# A helical minibinder against a FlgN family protein

A lone histidine sat in the site we examined, on a helical surface where leucines mingled with charged side chains. The target was a FlgN family protein from Desulfonatronospira, and the binder was a 68-residue design with two helices joined by a loop.

Target sequence: MKDGPACLDIALELGREELTHLQEANLDEAERLSLKRKDVMDRAFAAPPVQEKDEFLEKLDRLQNLQNRITASARELHATLSQELKKIRTENKRFTGYRKASTVTPMFNAKLHKKG

Starting binder: SRRRRRRRLRQIQKPGIILKRFYDFFLEVLAKINDGDDDAPEKLKEALEKMLKDLEEDLEEVLEDDDD

In silico complex, binder last:
């Protein structure tokens, strides 16, 4: 019989896999696992505890810590992807401006200055 | 170029999708607890509220539109 704590164990397992994929930048797999984790969490909270369960609260505390790691990893990955996009835009502008202003147009080639 | 940038924009959104999924989930659970007549522990409510607060702060940074 699956109860709330058992569902939280499954969610913890799924969350650990999700975190690994986030750390490896496998966003498609991380998103897919997050859906599975949400489904299991739905079940964990759909079966209300008949009595106060320290086991449930203890596993929820573990889940909270894991969720914090997942959010931190997701933030880092988002920042990395954002910087990668920004770098591509900046490199395009630098090359355009660089060609216009320096190496090609002014033609200060060392080969041409060998008149000495 | 446009196609590669569009793929980057979709990938950039996935961290936010993951975080919002669980923000919405914990918000819904907390609402049920506040509306329910079961005797939910104060520690459960505190954990959910802290989790929502942490997610909300991170979600704002991740869902921040860079172009829109």
């Amino acid at each position: 019989m699956k109860d709330g704590p058992a569902c939280l164990d499954i969610a913890l397992e799924l969350g650990r896999e999700e975190l690994t994929h986030l750390q490896e930048a496998n966003l498609d797999e991380a998103e897919r696992l997050s859906l599975k984790r949400k489904d299991v969490m739905d079940r964990a909270f759909a079966a209300p505890p008949v009595q106060e369960k320290d086991e449930f609260l203890e596993k929820l505390d573990r889940l909270q810590n894991l969720q914090n790691r997942i959010t931190a990893s997701a933030r880092e990955l988002h920042a990395t992807l954002s910087q990668e996009l920004k770098k591509i835009r900046t490199e395009n502008k630098r090359f355009t401006g660089y060609r216009k202003a320096s190496t090609v147009t002014p033609m200060f080639n060392a080969k041409l200055h060998k008149k000495g | 170029s446009r196609r590669r940038r569009r793929r980057r924009l979709r990938q950039i959104q996935k961290p936010g999708i993951i975080l919002k999924r669980f923000y919405d989930f914990f918000l819904e659970v907390l609402a049920k607890i506040n509306d329910g007549d079961d005797d939910a522990p104060e520690k459960l409510k505190e954990a959910l509220e802290k989790m929502l607060k942490d997610l909300e702060e991170d979600l704002e940074e991740v869902l921040e539109d860079d172009d829109d």

All the structures and binding effects here were computed, and none was measured. Each variant was compared with the parent sequence, meaning the best design up to that point.

## The middle of the helices

We began with Leu19Gln and Leu55Ile together. In the binder's first helix, Leu19 had rested against target Thr71 and Ala74; in the second, Leu55 had met target Gln67. The pair left a much weaker predicted binder. Gln19 hydrogen-bonded to target Gln67 and Thr71 but lost Ala74, while Ile55 kept its predecessor's partner. The new bonds may have been poor compensation for a nonpolar contact, though neither mutation was tested alone.

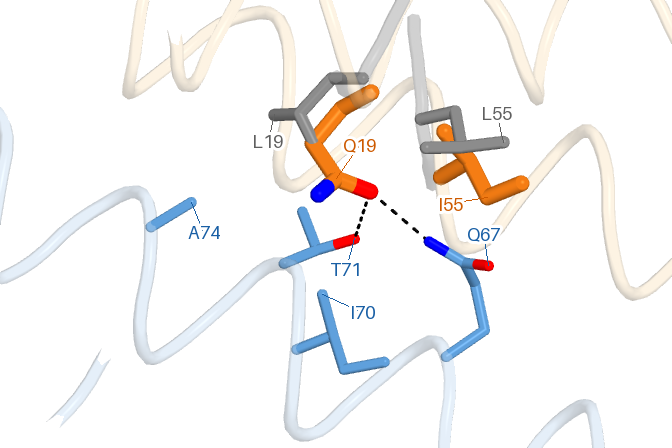
Leu19Gln and Leu55Ile near target Gln67, Thr71 and Ala74, with old side chains gray, new ones orange and target residues blue. Only one of the repeated predictions is pictured each time, with dashes for its possible hydrogen bonds; the text follows the consensus of the predictions, so the two can differ.

Next came Arg21Ile with Pro41Leu. The binder's Arg21 had hydrogen-bonded to target Ser34 and lain along Leu35 and Lys38, and its loop residue Pro41 had touched target Glu52. Versus the parent sequence, this variant was predicted to bind worse. Ile21 kept Leu35 and Lys38 but could not make the side-chain hydrogen bond, and Leu41 moved to target Leu57. Either change could have been responsible.

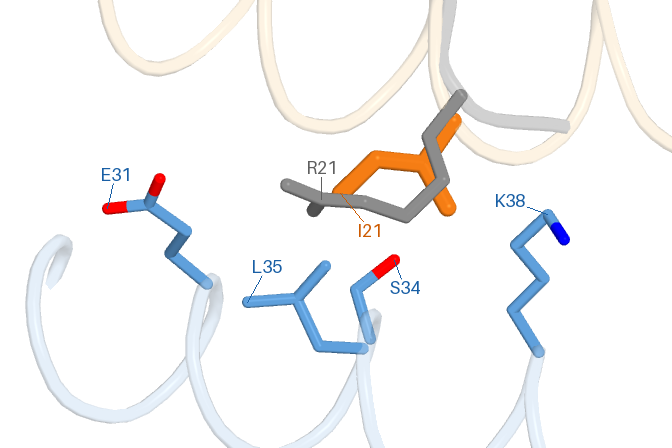
Arg21Ile beside target Glu31, Ser34, Leu35 and Lys38.

Phe22Gln replaced a first-helix ring that had nestled among target Ser34, Arg37 and Lys38. With this mutation, the binder was expected to bind less tightly. Gln22 hydrogen-bonded to Arg37 but gave up the ring's packing, and the binder's Arg21 lost its bond to Ser34. Arginine and lysine have long hydrocarbon stems, which a broad ring probably covered better than an amide could.

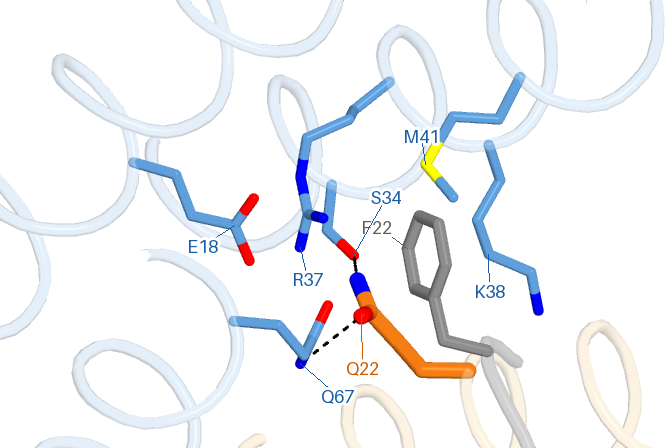
Phe22Gln among target Ser34, Arg37, Lys38 and Met41.

## The second helix and the loop

Val62Ser changed a residue late in the second helix, where valine had leaned on target Arg75 and His78 and made a backbone hydrogen bond to that histidine. It left a far weaker binder in the prediction. The variant could not be placed reliably on the target, so we had no new contacts to read. Presumably serine was too small and polar to stand in for valine's methyl groups.

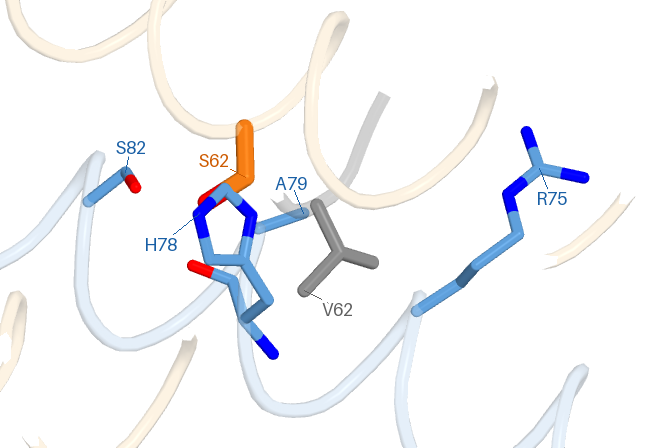
Val62Ser, laid onto the parent's pose, near target Arg75 and His78.

Asp38Asn removed a charge from the binder's loop, at a position with no consistent target partner. Relative to the parent sequence, it was modelled to bind about equally well. Asparagine found no lasting partner either, which likely explained the indifference. We kept the parent.

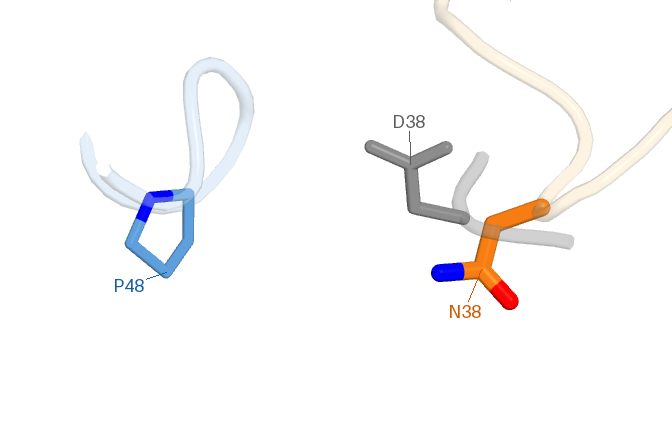
Asp38Asn, with target Pro48 nearby.

Then Pro41Leu returned on its own, again replacing the loop proline that had touched target Glu52. With this mutation, binding was expected to be much less tight. No dependable arrangement of the complex emerged. Proline restricts the backbone, so it may have held the turn between the helices in shape. Why the same mutation had cost less alongside Arg21Ile was unclear.

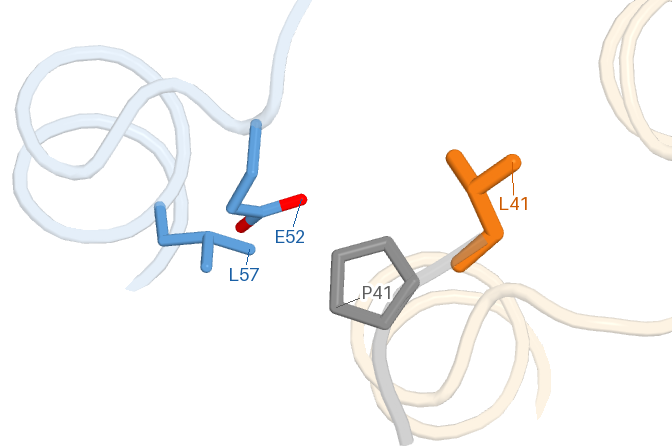
Pro41Leu, laid onto the parent's pose, beside target Glu52 and Leu57.

## Along the length of the site

Phe22Asp and Val62Ala came together, removing the ring from target Ser34, Arg37 and Lys38 and trimming the valine that had met Arg75 and His78. They left a far weaker predicted binder. Asp22 formed a salt bridge with target Arg37 and a hydrogen bond with Gln67, but also approached the like charge of Glu18. Ala62 only grazed His78. Both positions lost nonpolar bulk, a plausible cost that we could not divide between them.

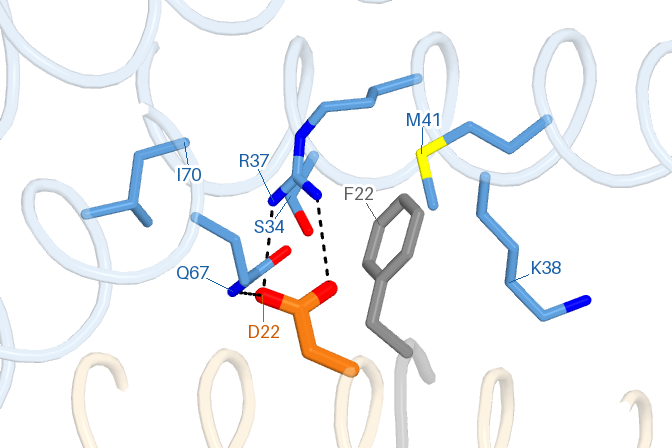
Phe22Asp among target Ser34, Arg37, Lys38 and Gln67.

Gln11Ile and Ile18Tyr both altered the first helix. Gln11 had touched target Leu27, and Ile18 had fitted against target Ala30, Glu31 and Ser34. Versus the parent sequence, the pair was predicted to bind far worse. Its position on the target became uncertain. Tyrosine may have been too large for a spot so close to the target helix, but the other mutation could also have contributed.

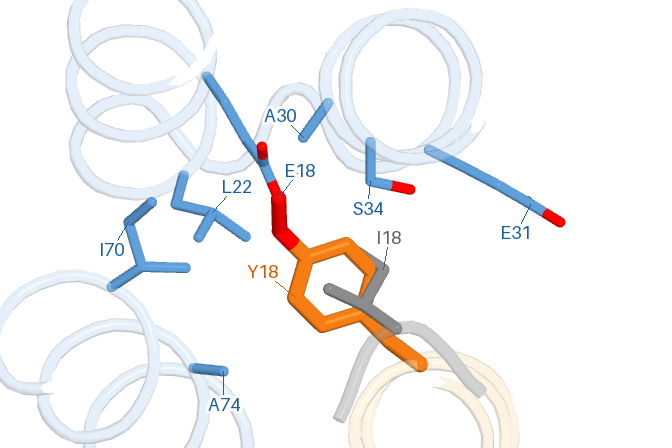
Ile18Tyr near target Ala30, Glu31 and Ser34.

Met51Pro changed the middle of the second helix, where methionine had contacted target Gln64. With it, the binder was expected to hold on much less tightly. The binder shifted, bringing Pro51 against target Thr71 and Arg75, and its Glu61 lost the salt bridge to Arg75. Proline lacks the backbone hydrogen that a helix needs, so a distorted helix was a likely cause.

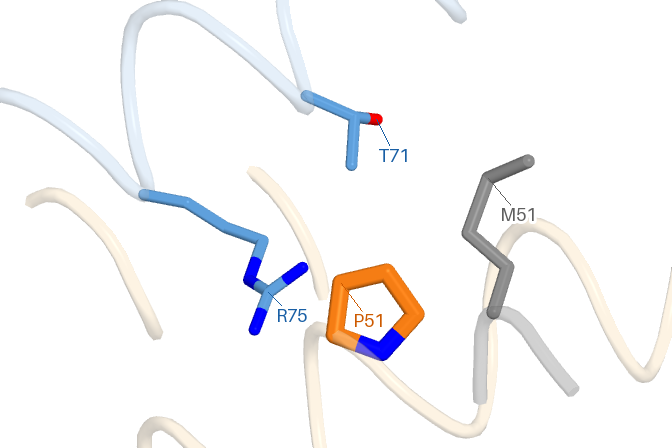
Met51Pro near target Thr71 and Arg75, with the old binder laid onto the new pose.

Val62Gln put a longer, polar side chain where valine had met target Arg75 and His78. That left a much weaker binder by prediction, with no trustworthy placement on the target. Serine and glutamine had now both fared badly here, as had alanine in a pair, suggesting a need for compact, branched, nonpolar bulk.

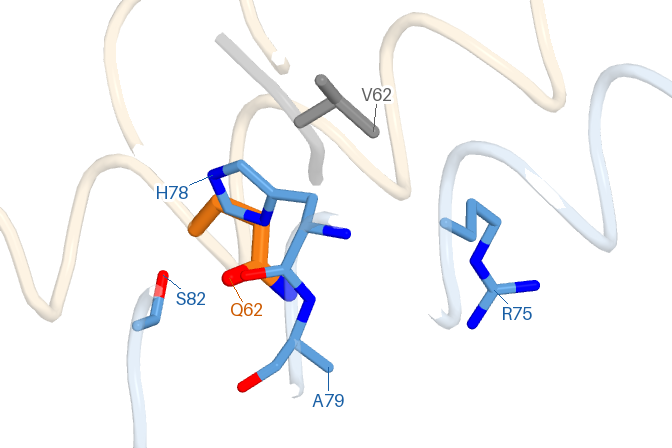
Val62Gln, laid onto the parent's pose, near target Arg75 and His78.

## Around the target's leucines

Lys14Val was paired with Leu44Phe. In the first helix, Lys14 had touched target Leu27 and formed salt bridges with Asp28 and Glu31; early in the second, Leu44 had met target Leu57. Against the parent sequence, the variant was computed to bind about as well. Val14 lost the salt bridges but lay against Leu27 and Glu31, while Phe44 reached target Leu60. Both changes may have been harmless, or they may have cancelled. Neither was kept.

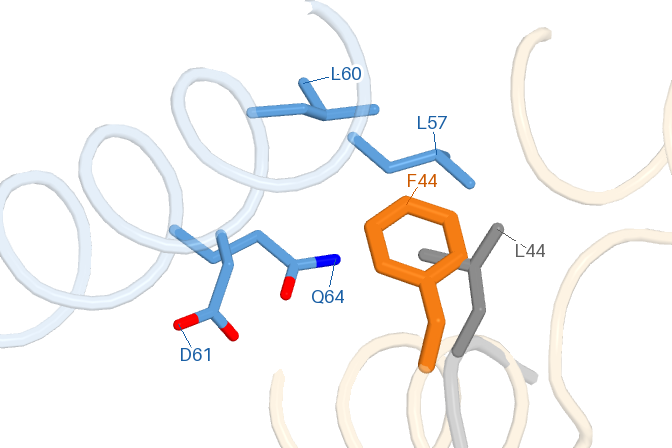
Leu44Phe near target Leu57 and Leu60, with the old binder laid onto the new pose.

Ala47Ile enlarged a second-helix residue that had only brushed target Leu60. With this mutation, the binder was expected to bind more tightly. Ile47 settled against both Leu60 and Gln64 of the target, apparently filling space that alanine had left empty beside a hydrophobic side chain. This variant became the parent sequence.

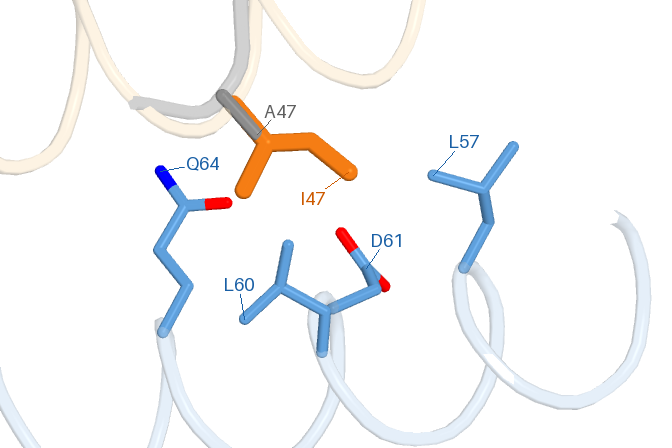
Ala47Ile beside target Leu57, Leu60 and Gln64.

Met51Tyr followed, one helical turn away, where methionine in this parent had touched target Leu60, Leu63 and Gln64. It left a weaker predicted binder. Tyr51 hydrogen-bonded to the backbone of those residues and reached target Gln67, but the binder's Ile47 lost Gln64. The rigid ring may have crowded a neighbour that flexible methionine had accommodated.

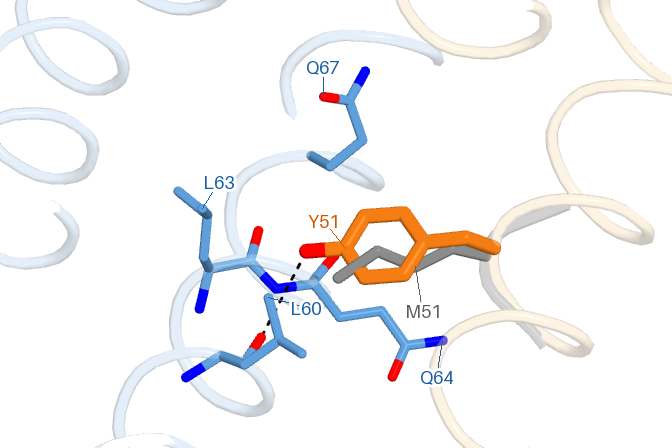
Met51Tyr among target Leu60, Leu63, Gln64 and Gln67.

Phe26His and Lys50Leu changed one residue in each helix. Phe26 had contacted target Met41, and Lys50 had lain along target Gln64. Compared with the parent sequence, the pair was predicted to bind far worse. Neither new residue found a steady partner, the binder shifted, and its Glu61 lost the salt bridge to target Arg75. The contacts did not reveal which mutation drove the movement.

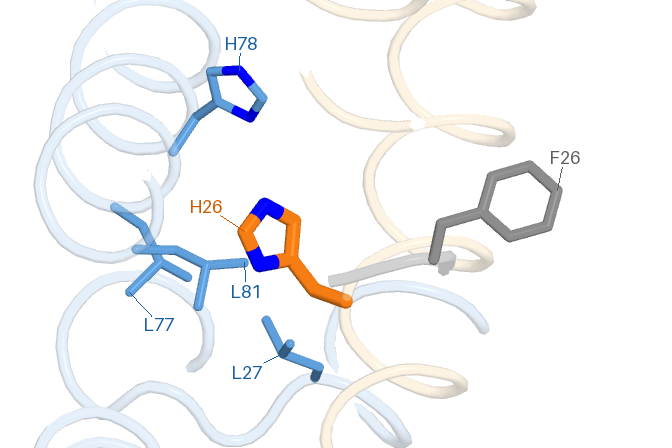
Phe26His near target Leu27, Leu77, His78 and Leu81, with the old binder laid onto the new pose.

## The first helix and the loop

Phe22Trp enlarged the ring that had sat among target Ser34, Arg37 and Lys38. With it, the binder was expected to bind about as tightly. Trp22 still covered Arg37 and Lys38, reached target Met41 and hydrogen-bonded to Ser34, while the binder's Ile18 and Arg21 lost their contacts with that serine. An aromatic ring seemed to suit this position, with the extra size bringing no net gain. Phenylalanine stayed.

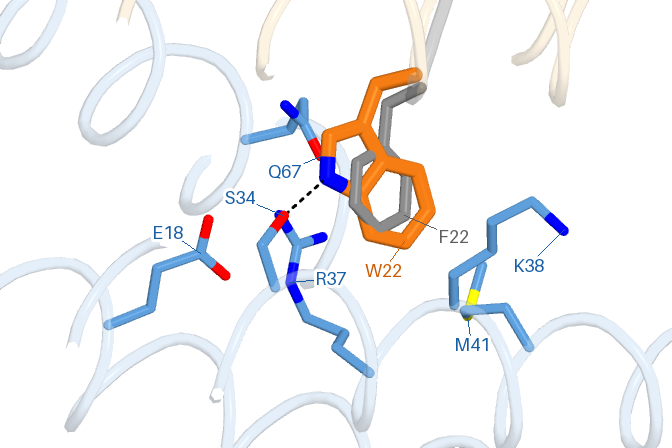
Phe22Trp among target Ser34, Arg37, Lys38 and Met41.

Pro15Ile came with Phe26Leu, both in the first helix. Pro15 had touched target Leu27, Ala74 and His78, and Phe26 had touched target Met41. Together they left a stronger predicted binder. Ile15 kept the proline's partners and added target Leu77. Leu26 had no steady partner, but the binder's Phe22 now reached Met41, and its Arg4 formed a salt bridge with target Glu91. Fuller packing and a more regular helix at position 15 offered a plausible explanation, although no variant separated the mutations. Both entered the parent sequence.

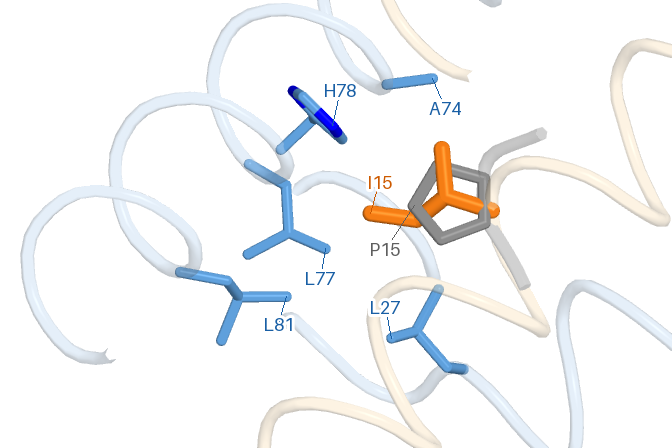
Pro15Ile among target Leu27, Ala74, Leu77 and His78.

Ala40Ser added a hydroxyl to the binder's loop, where alanine had made no regular contact with the target. Versus the parent sequence, it was predicted to bind about equally well. Serine also stayed clear of the target, probably leaving little to gain or lose, and it was not kept.

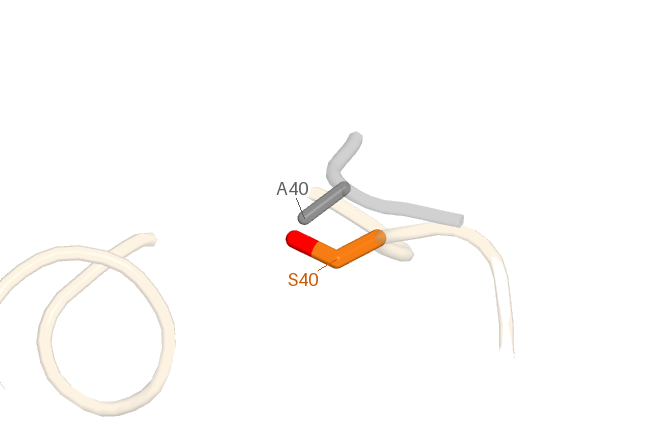
Ala40Ser, with no target residue close enough to be drawn.

## The interface as a whole

The best design carried Pro15Ile, Phe26Leu and Ala47Ile. It was predicted to bind better than the starting binder, and its interface was modelled with confidence.

Final binder: SRRRRRRRLRQIQKIGIILKRFYDFLLEVLAKINDGDDDAPEKLKEILEKMLKDLEEDLEEVLEDDDD

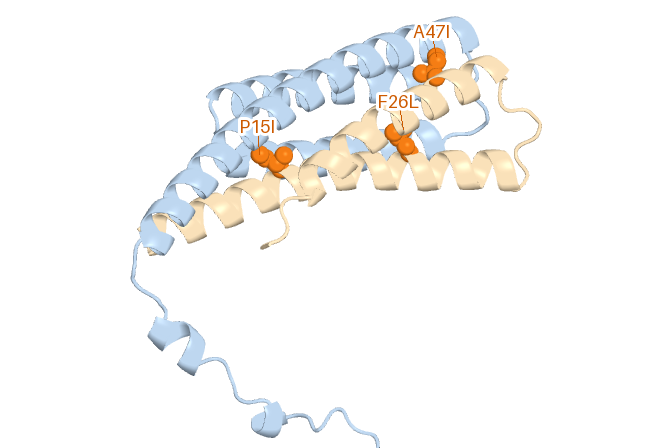
The final complex, with the target pale blue, the binder pale orange and the side chains that differed from the start shown as orange spheres.

What did this target want? The predictions favored nonpolar side chains sized to their surroundings. The clearest cases were isoleucine at binder position 47 against target Leu60, valine at 62 against the target's His78, and an aromatic ring at 22 near target Arg37, Lys38 and Met41. Flexible methionine at 51 did better than tyrosine or proline. Isoleucine at 15 and 18 and leucine at 19 also looked suitable, though that evidence came from paired mutations.

In the final model, the binder's Phe25 covered target Met41 and Phe45, its Arg21 hydrogen-bonded to target Ser34, and its Asp58 and Glu61 paired with target Arg75. None of these was changed alone, so their individual worth remained unknown.

The predictions favored keeping proline at loop position 41 and keeping it out of the middle of the second helix, while loop positions 38 and 40 tolerated mild changes. They argued against polar replacements at 22 and 62, and against trading a well-fitted nonpolar contact for a new hydrogen bond or salt bridge.